Side-chain variants of a minibinder against the aldolase subunit KbaY

The target was the bacterial D-tagatose-1,6-bisphosphate aldolase subunit KbaY, with the sequence: MPLATLVEVLEDAQKNNYAVPGFNFHLYEDLTAIVEAAREVRSPVILMAAGTCMKHWGPTLAAALIREVANKVDIPVVAHLDHASSMDLIFKSMHAGFTSVMYDGSMLPVEENIANSKIVVEVAKAFGVSVEAELGRVAKGEEGEAAREILTDPSDVVMFCERTGVDALAVAVGTVHGMQKQEAKIHLDLVDTLSRVAPVPLVLHGSSGVSDEDLGYIAKTAFSKINIGTRIKTVFTESIRETLITRPDLKDQLQLLQLSTPKIKETVKEKIRLLGSENRC

The starting design was a minibinder of 67 residues: SREAVLEELRQALVPGARAMIVDADNEASRKRAEEVFPILIDLLREGGFSDAEIQQVIDEVVAEVRQ

This is the structural model for those sequences.
């Protein structure tokens, strides 16, 4: 199928109170495992390329990879540029065929974030691309940046969306990027308040630290997109480590990577079911 | 198609041109447009458009925002 925009897949999710998962990929093998798992359970899927993935492939190859995989399936697939702050990367990614981009201005003063987000939205209209931005700041665990949480103020949400024209909004509710244990303390009252005021679909970042109970609750709110990256990376590396231990004479690079896909697919299906996107396409 | 890419990038240039020419009083928007405009021009060059073709696109965009 042709790639879908983020707006196209989130409209049904918002109307029917479920969330569409956004999965980060880095390689061909995790990309195809994610898409095949989503196809098998009849879910739309958002494929997300973040900093290290984009440095590895560049926008042209990353977009082509996603497009060619999407052309072989009959489910909606979104090509999403994740956590970008470079205008050069963002516009090259739109041009390359990404159908959704995130402008991450969360490290900037709010007026700069608004000004930059508005420009990204205005250019994205010419490309037919959906835009996600972030209001507040989702904390980062241990990625070498001092990224302290700034919880999203619900009174700023409508103003931000109206001044920027963004299609989706990431908000800070207590999640932490890269958290390995599901021990994040989520402000569920803030989740509910933000869901009541938001004029666009909300996005949850840093879901790896969120309990399954809380994720299941959040997926039924206005948080129509839930990002899942750390869990996929962890399952991939754990699978590779186990394979090298149990098959120390294995020398085939392709076979090694392919042996990671069953556990990735299982994880993807579990998350799809938890978020309520199974059988939605 | 080459024609679709040209039109896409021409339309993408319009907001920046408006900020630099019509709405120049807004210093923040103008400065951001000055950063963005060269990026989009470089995409035209990477797409194999000549300097003459790029100049024609710029002239069309400027004329559009001045209306």
């Amino acid at each position: 199928m042709p790639l879908a925009t983020l707006v196209e897949v989130l409209e049904d999710a918002q109307k029917n109170n479920y969330a569409v998962p956004g999965f980060n990929f880095h390689l061909y093998e995790d990309l195809t495992a994610i898409v095949e798992a989503a196809r098998e359970v009849r879910s739309p899927v958002i494929l997300m390329a973040a900093g290290t993935c984009m440095k590895h492939w560049g926008p042209t190859l990353a977009a082509a990879l996603i497009r060619e995989v999407a052309n072989k399936v009959d489910i909606p697939v979104v090509a999403h540029l994740d956590h970008a702050s470079s205008m050069d990367l963002i516009f090259k990614s739109m041009h390359a065929g990404f159908t959704s981009v995130m402008y991450d201005g969360s490290m900037l003063p709010v007026e700069e974030n608004i000004a930059n987000s508005k420009i990204v939205v205005e250019v994205a209209k010419a490309f037919g691309v959906s835009v996600e931005a972030e209001l507040g700041r989702v904390a980062k665990g241990e990625e070498g940046e001092a990224a302290r949480e700034i919880l999203t103020d619900p009174s700023d949400v409508v103003m931000f969306c109206e001044r920027t024209g963004v299609d989706a909004l990431a908000v800070a509710v207590g999640t932490v990027h890269g958290m390995q244990k599901q021990e994040a303390k989520i402000h569920l009252d803030l989740v509910d308040t933000l869901s009541r005021v938001a004029p666009v679909p909300l996005v949850l970042h840093g879901s790896s630290g969120v309990s399954d109970e809380d994720l299941g609750y959040i997926a039924k709110t206005a948080f129509s997109k839930i990002n899942i990256g750390t869990r996929i990376k962890t399952v991939f590396t754990e699978s590779i480590r186990e394979t090298l231990i149990t098959r120390p004479d294995l020398k085939d690079q392709l076979q090694l990577l392919q042996l990671s896909t069953p556990k990735i697919k299982e994880t993807v299906k579990e998350k799809i079911r938890l978020l309520g996107s199974e059988n939605r396409c | 198609s080459r024609e679709a890419v040209l039109e896409e990038l021409r339309q993408a240039l319009v907001p920046g041109a408006r900020a630099m020419i019509v709405d120049a009083d807004n210093e923040a928007s103008r400065k951001r447009a000055e950063e963005v405009f060269p990026i989009l021009i470089d995409l035209l060059r990477e797409g194999g458009f000549s300097d003459a073709e790029i100049q024609q696109v710029i002239d069309e965009v400027v004329a559009e925002v001045r209306q």

The structures and binding effects described here, however plausible, were computed rather than measured.

The first mutant combined P15S and L43Q. In the starting design, which served as the template, P15 on the first helix lay against target E122, and L43 on the second helix against target K92 and H95. Predicted binding was far weaker, and the binder could not be placed reliably. Both edits made a nonpolar contact residue polar, so either may have cost packing.

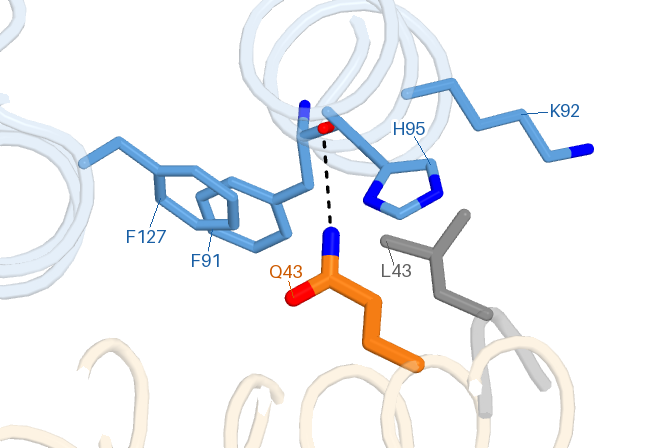
L43Q near target F91, K92, H95 and F127, with the old side chain in gray, the new one in orange and target residues in blue. Only one of the repeated predictions is pictured each time, with dashes for its possible hydrogen bonds; the text goes by what most predictions agree on, which may be fewer bonds.

A28P and S29L altered neighbouring residues of the second helix, neither of which had a steady contact with the target. This pair was predicted to bind much more weakly than the template. No dependable complex emerged, and the original contacts did not explain the loss.

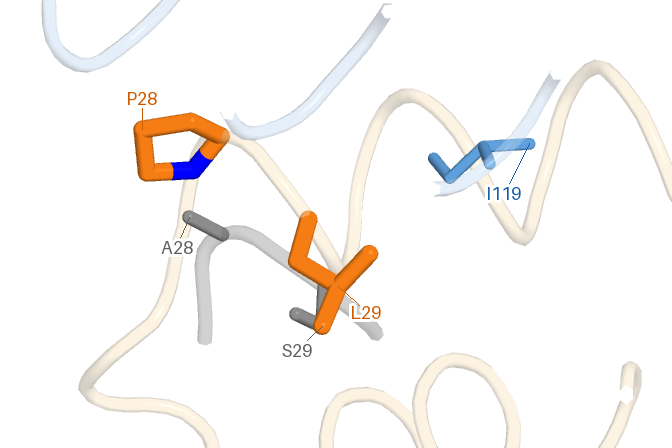
A28P and S29L, shown with target I119.

On the first helix, E8F and L9S replaced two residues that both rested on target F127. Computed binding weakened sharply, leaving the binder's position uncertain. Serine offers an aromatic ring little of the surface that leucine does, and a phenylalanine next door may have been unable to compensate, although the two effects were not separated.

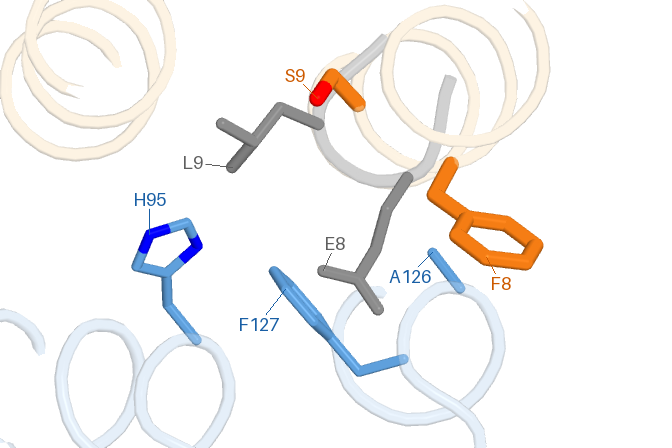
E8F and L9S beside target H95, A126 and F127.

The next mutant carried L40W and L43R on the second helix, where L40 had packed against target F91 and L43 against target K92 and H95. The prediction was for far weaker binding, with no well-defined arrangement of the two proteins. Tryptophan may have been too bulky beside F91, and arginine would have brought a positive charge close to that of K92.

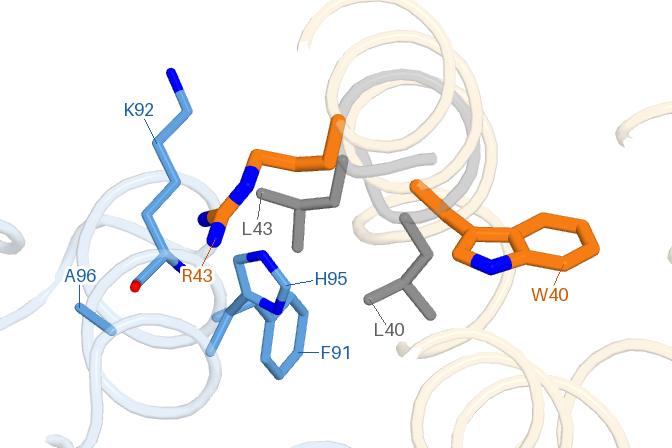
L40W and L43R, overlaid on the template's pose, with target F91, K92, H95 and A96.

A12F was paired with R32Y. Binder A12 sat against target F127, while R32 formed a salt bridge with target E112, hydrogen-bonded to N116 and lay along N116 and I119. Modelled binding was much weaker, and no trustworthy pose was found. A ring in place of the small alanine could have crowded the interface, though the change at position 32 may also have contributed.

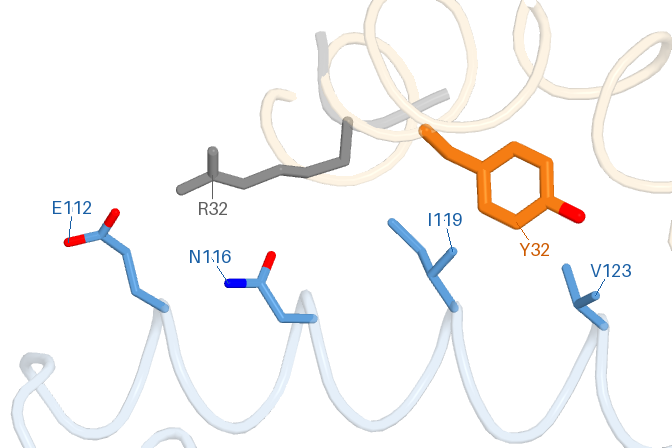
R32Y, overlaid on the template's pose, among target E112, N116, I119 and V123.

Another mutant joined A28P, at a position without steady target contact, to R32V, which removed the arginine that reached target E112, N116 and I119. Predicted binding was far stronger, and this mutant became the template. V32 packed against N116 and I119, and P28 grazed target E111 and A115. Binder P15, E35 and V36 gained contacts with target V123, M87 and I119, respectively, while L43 lost target K92. A compact nonpolar residue at position 32 may have let the helices settle more closely, outweighing the lost salt bridge, but the contribution of valine could not be separated from that of proline.

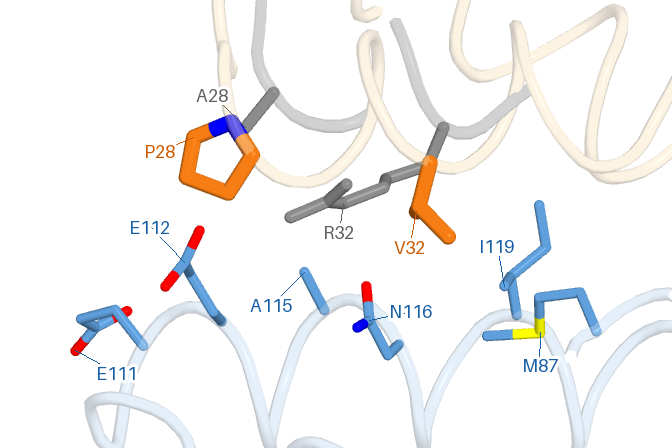
A28P and R32V with target M87, E111, E112, A115, N116 and I119.

On the new template, P28R replaced the proline that brushed target E111 and A115, and L40R the leucine that lay against target F91 and V123. The mutant was predicted to bind far more weakly and had no reliable placement. Burying a charge between two hydrophobic side chains is costly, which made L40R the likelier cause.

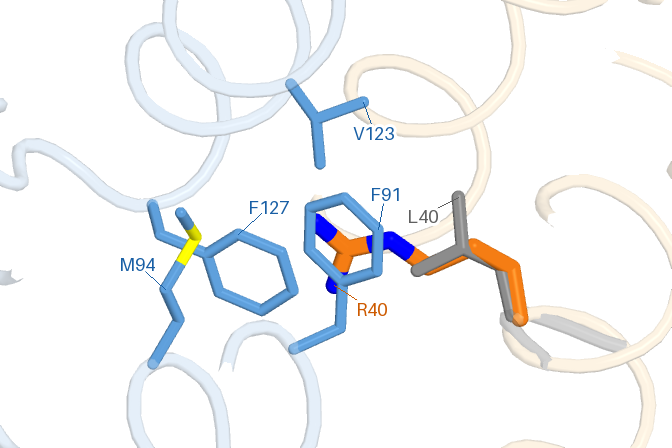
L40R, superposed on the template's pose, with target F91, M94, V123 and F127.

A12F and P28H changed the alanine facing target F127 and the proline at the margin of target E111 and A115. Much weaker binding was computed, and the geometry of the complex was unresolved. Both mutants containing A12F had now fared poorly, suggesting little room at position 12, although each had carried a second edit.

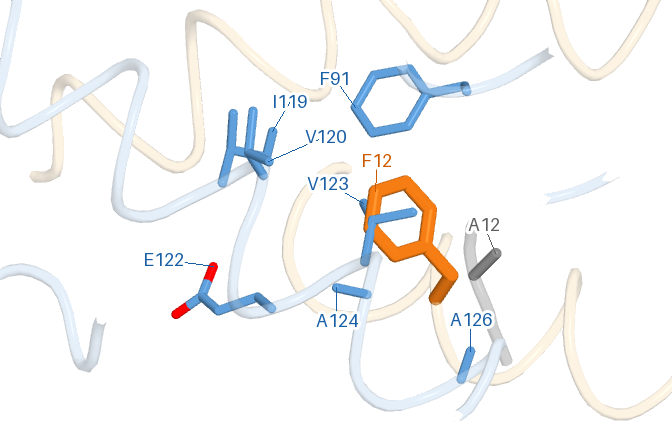
A12F, superposed on the template's pose, amid target F91, I119, V120, E122, V123, A124 and A126.

E8A and I39V shortened a side chain on each helix. Binder E8 had touched target F127, and I39 had spanned target M87, D88 and F91. Predicted binding became far weaker, with no credible pose to inspect. Either truncation could have removed useful packing surface, even though valine is only one carbon smaller than isoleucine.

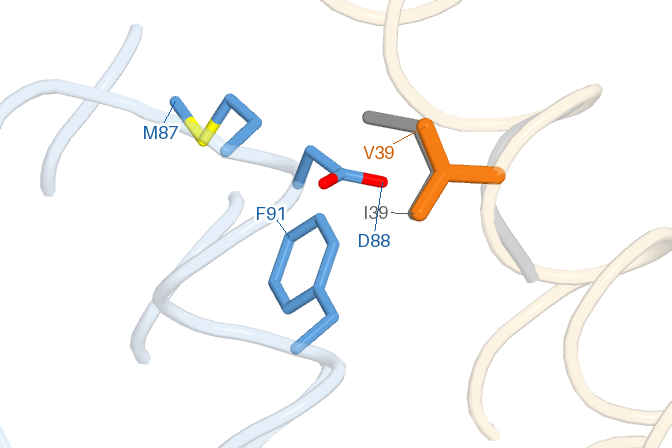
I39V beside target M87, D88 and F91.

A33M and I39Y enlarged two residues of the second helix, one in faint contact with target I119 and the other seated on target M87, D88 and F91. The outcome was much weaker modelled binding, and the binder could not be positioned with confidence. The site around position 39 may have fitted isoleucine too closely to accept tyrosine, or methionine may have added crowding of its own.

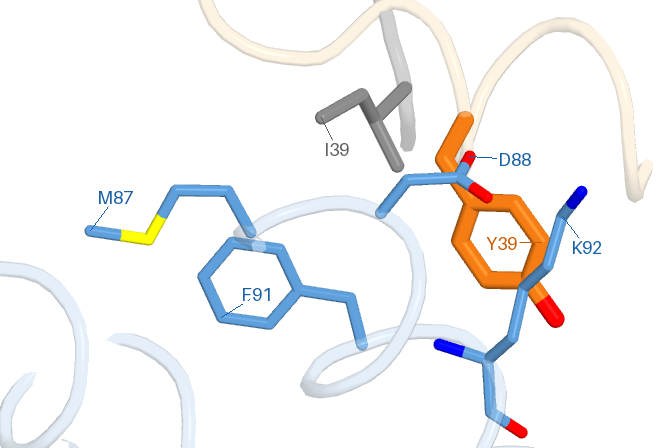
I39Y, overlaid on the template's pose, with target M87, D88, F91 and K92.

E35D was then combined with I39R. Both original residues touched target M87, and I39 also met D88 and F91. Binding was predicted to be far weaker, without a settled pose. Arginine could in principle pair with D88, but its charge probably suited the neighbouring methionine and phenylalanine poorly, and the shorter acid at position 35 may have added to the loss.

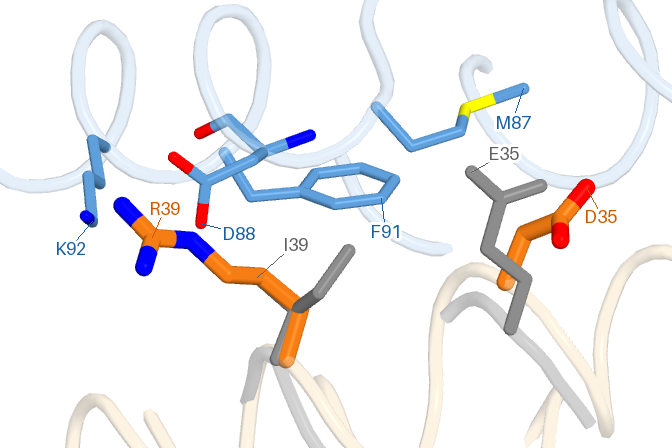
E35D and I39R, superposed on the template's pose, near target M87, D88, F91 and K92.

In the mutant carrying A33L and E35D, the replaced alanine had only skimmed target I119, whereas the glutamate had leaned on target M87. Computed binding was much weaker than for the template. L33 did pack against I119, but D35 made no steady contact, and binder P15 and V36 lost target V123 and I119, respectively. Aspartate was probably too short to reach M87, and leucine may have gained its contact at the expense of V36.

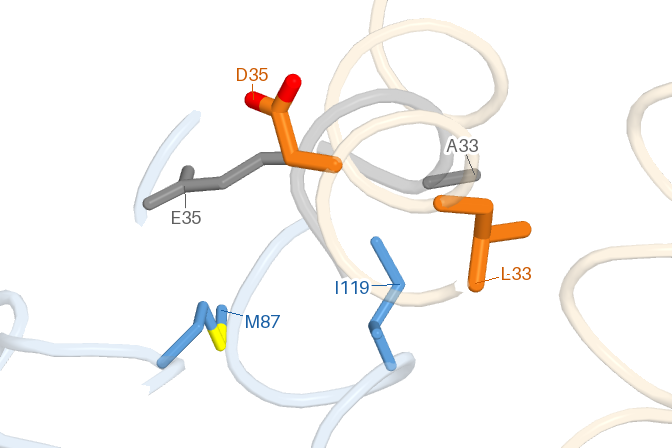
A33L and E35D with target M87 and I119.

P28D and V32Y replaced the proline lying loosely by target E111 and A115 and the valine set against target N116 and I119. Predicted binding weakened greatly. D28 grazed A115, and Y32 lay across target I119, E122 and V123. Binder V5, K31 and V36 picked up target H95, I119 and V123, respectively, but A12 lost target F127, P15 lost V123 and E35 lost M87. The large ring appeared to shift the binder, and the acidic target E111 may have repelled the aspartate.

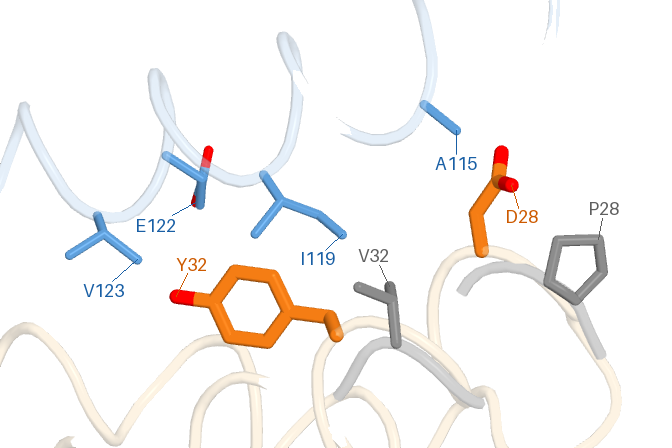
P28D and V32Y, with the template laid onto the mutant's pose, near target A115, I119, E122 and V123.

G16W and V36D involved a glycine of the first helix that scarcely reached target I119 and a valine of the second that nestled among target M87, F91 and I119. Far weaker binding was predicted, and no convincing complex formed. A carboxylate would be poorly solvated in that hydrophobic patch, and tryptophan may not have fitted where there had been no side chain.

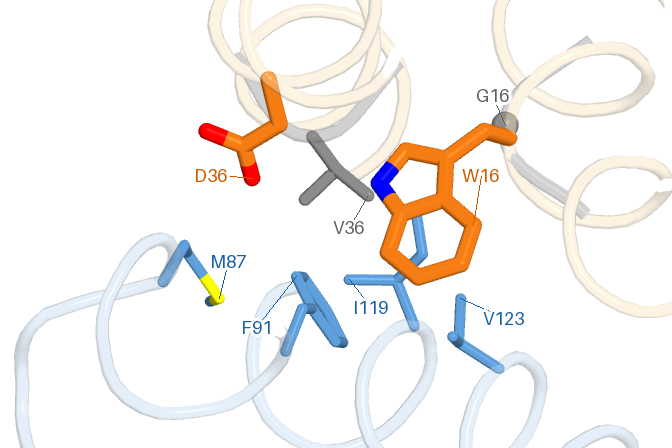
G16W and V36D, overlaid on the template's pose, with target M87, F91, I119 and V123.

S29Y and A33W put aromatic rings at two binder positions that had made only glancing contact, with target A115 and I119, respectively. Modelled binding was weaker. Y29 packed against target K118, I119 and E122, W33 met I119 and V123, and both hydrogen-bonded to E122. Binder V5 gained target H95, and L43 gained F91 and K92. However, binder A12, P15 and V32 parted from target F127, V123 and N116, respectively, suggesting that the added contacts did not repay the disturbance to the existing fit.

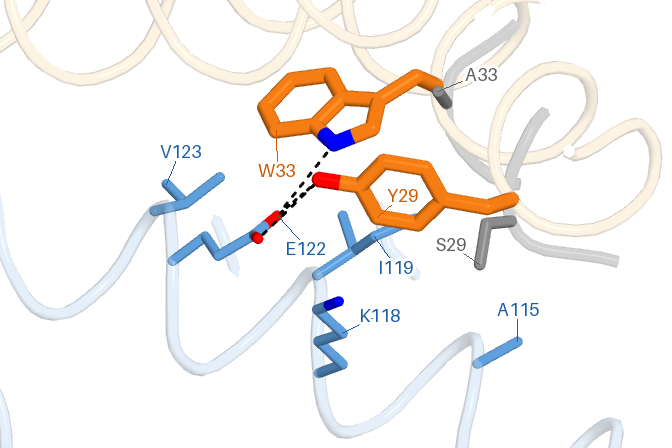
S29Y and A33W among target A115, K118, I119, E122 and V123.

L6R and E8Q both fell on the first helix, where L6 had no steady target contact and E8 rested on target F127. Predicted binding was stronger, and both edits were carried forward into the template. Q8 kept the contact with F127 and formed a hydrogen bond to the backbone of target A126. R6 made no steady contact, and binder P15 lost target V123. Unlike a charged glutamate, glutamine can donate a hydrogen bond to a backbone carbonyl, which plausibly explained the gain, although an indirect effect of R6 could not be excluded.

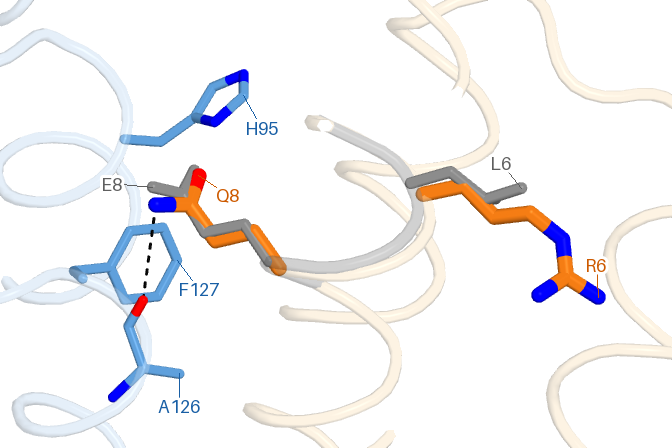
L6R and E8Q with target H95, A126 and F127.

V5Q and Q11V changed two residues of the first helix that lightly touched target H95 and A126, respectively. Predicted binding was essentially unchanged, and the template was retained. Q5 had no lasting contact, whereas V11 packed against A126. A small loss and a small gain may have cancelled, or neither position mattered much.

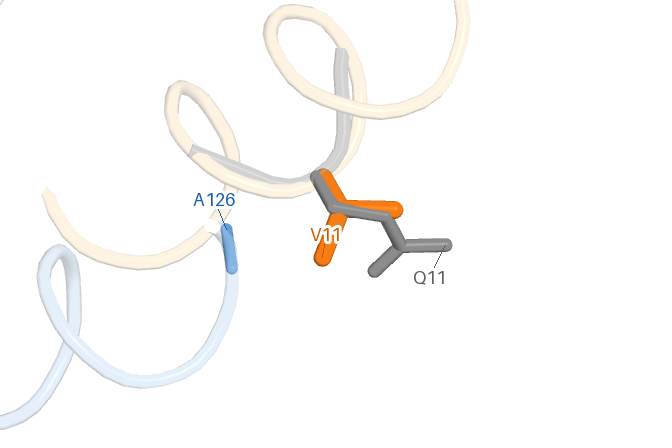
Q11V beside target A126.

The best design overall carried L6R, E8Q, A28P and R32V. Its interface was modelled with confidence, and its predicted binding was far stronger than that of the starting design. Its sequence was: SREAVREQLRQALVPGARAMIVDADNEPSRKVAEEVFPILIDLLREGGFSDAEIQQVIDEVVAEVRQ

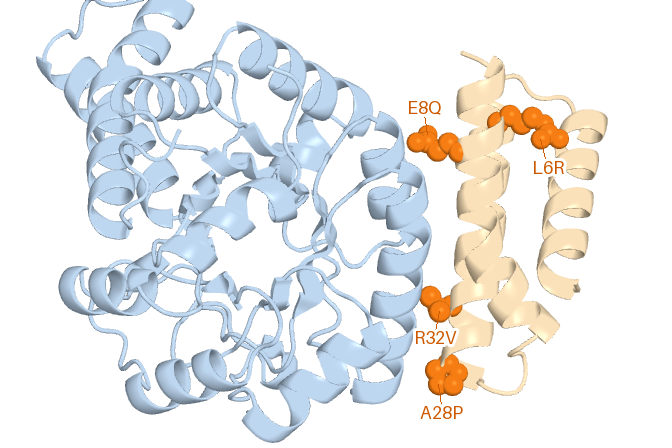
The whole final complex, with the target in pale blue, the binder in pale orange and the side chains that differ from the start as orange spheres.

Taken together, the predictions favored a binder that covered the target's helical patch of M87, F91, I119, V123 and F127 with small and medium nonpolar side chains. Because edits came in pairs, the preferences at single positions remained inferences. On the binder's second helix, the favored residues were a compact valine at 32 against target A115, N116 and I119, aliphatic V36, I39 and L40 around target F91, a leucine at 43 against target H95, and a glutamate at 35 long enough to reach M87. On the first helix, L9 and a small A12 met target F127, P15 met target E122, and glutamine at 8 supplied a hydrogen bond to the backbone of A126.

The predictions disfavored mutants with charges at binder positions 36, 39 or 40, polar replacements for L9 or L43, a smaller or larger residue at 39, or bulky side chains at 12, 32 or 33. They favored a close fit of modest side chains over larger ones that made new contacts while displacing existing ones.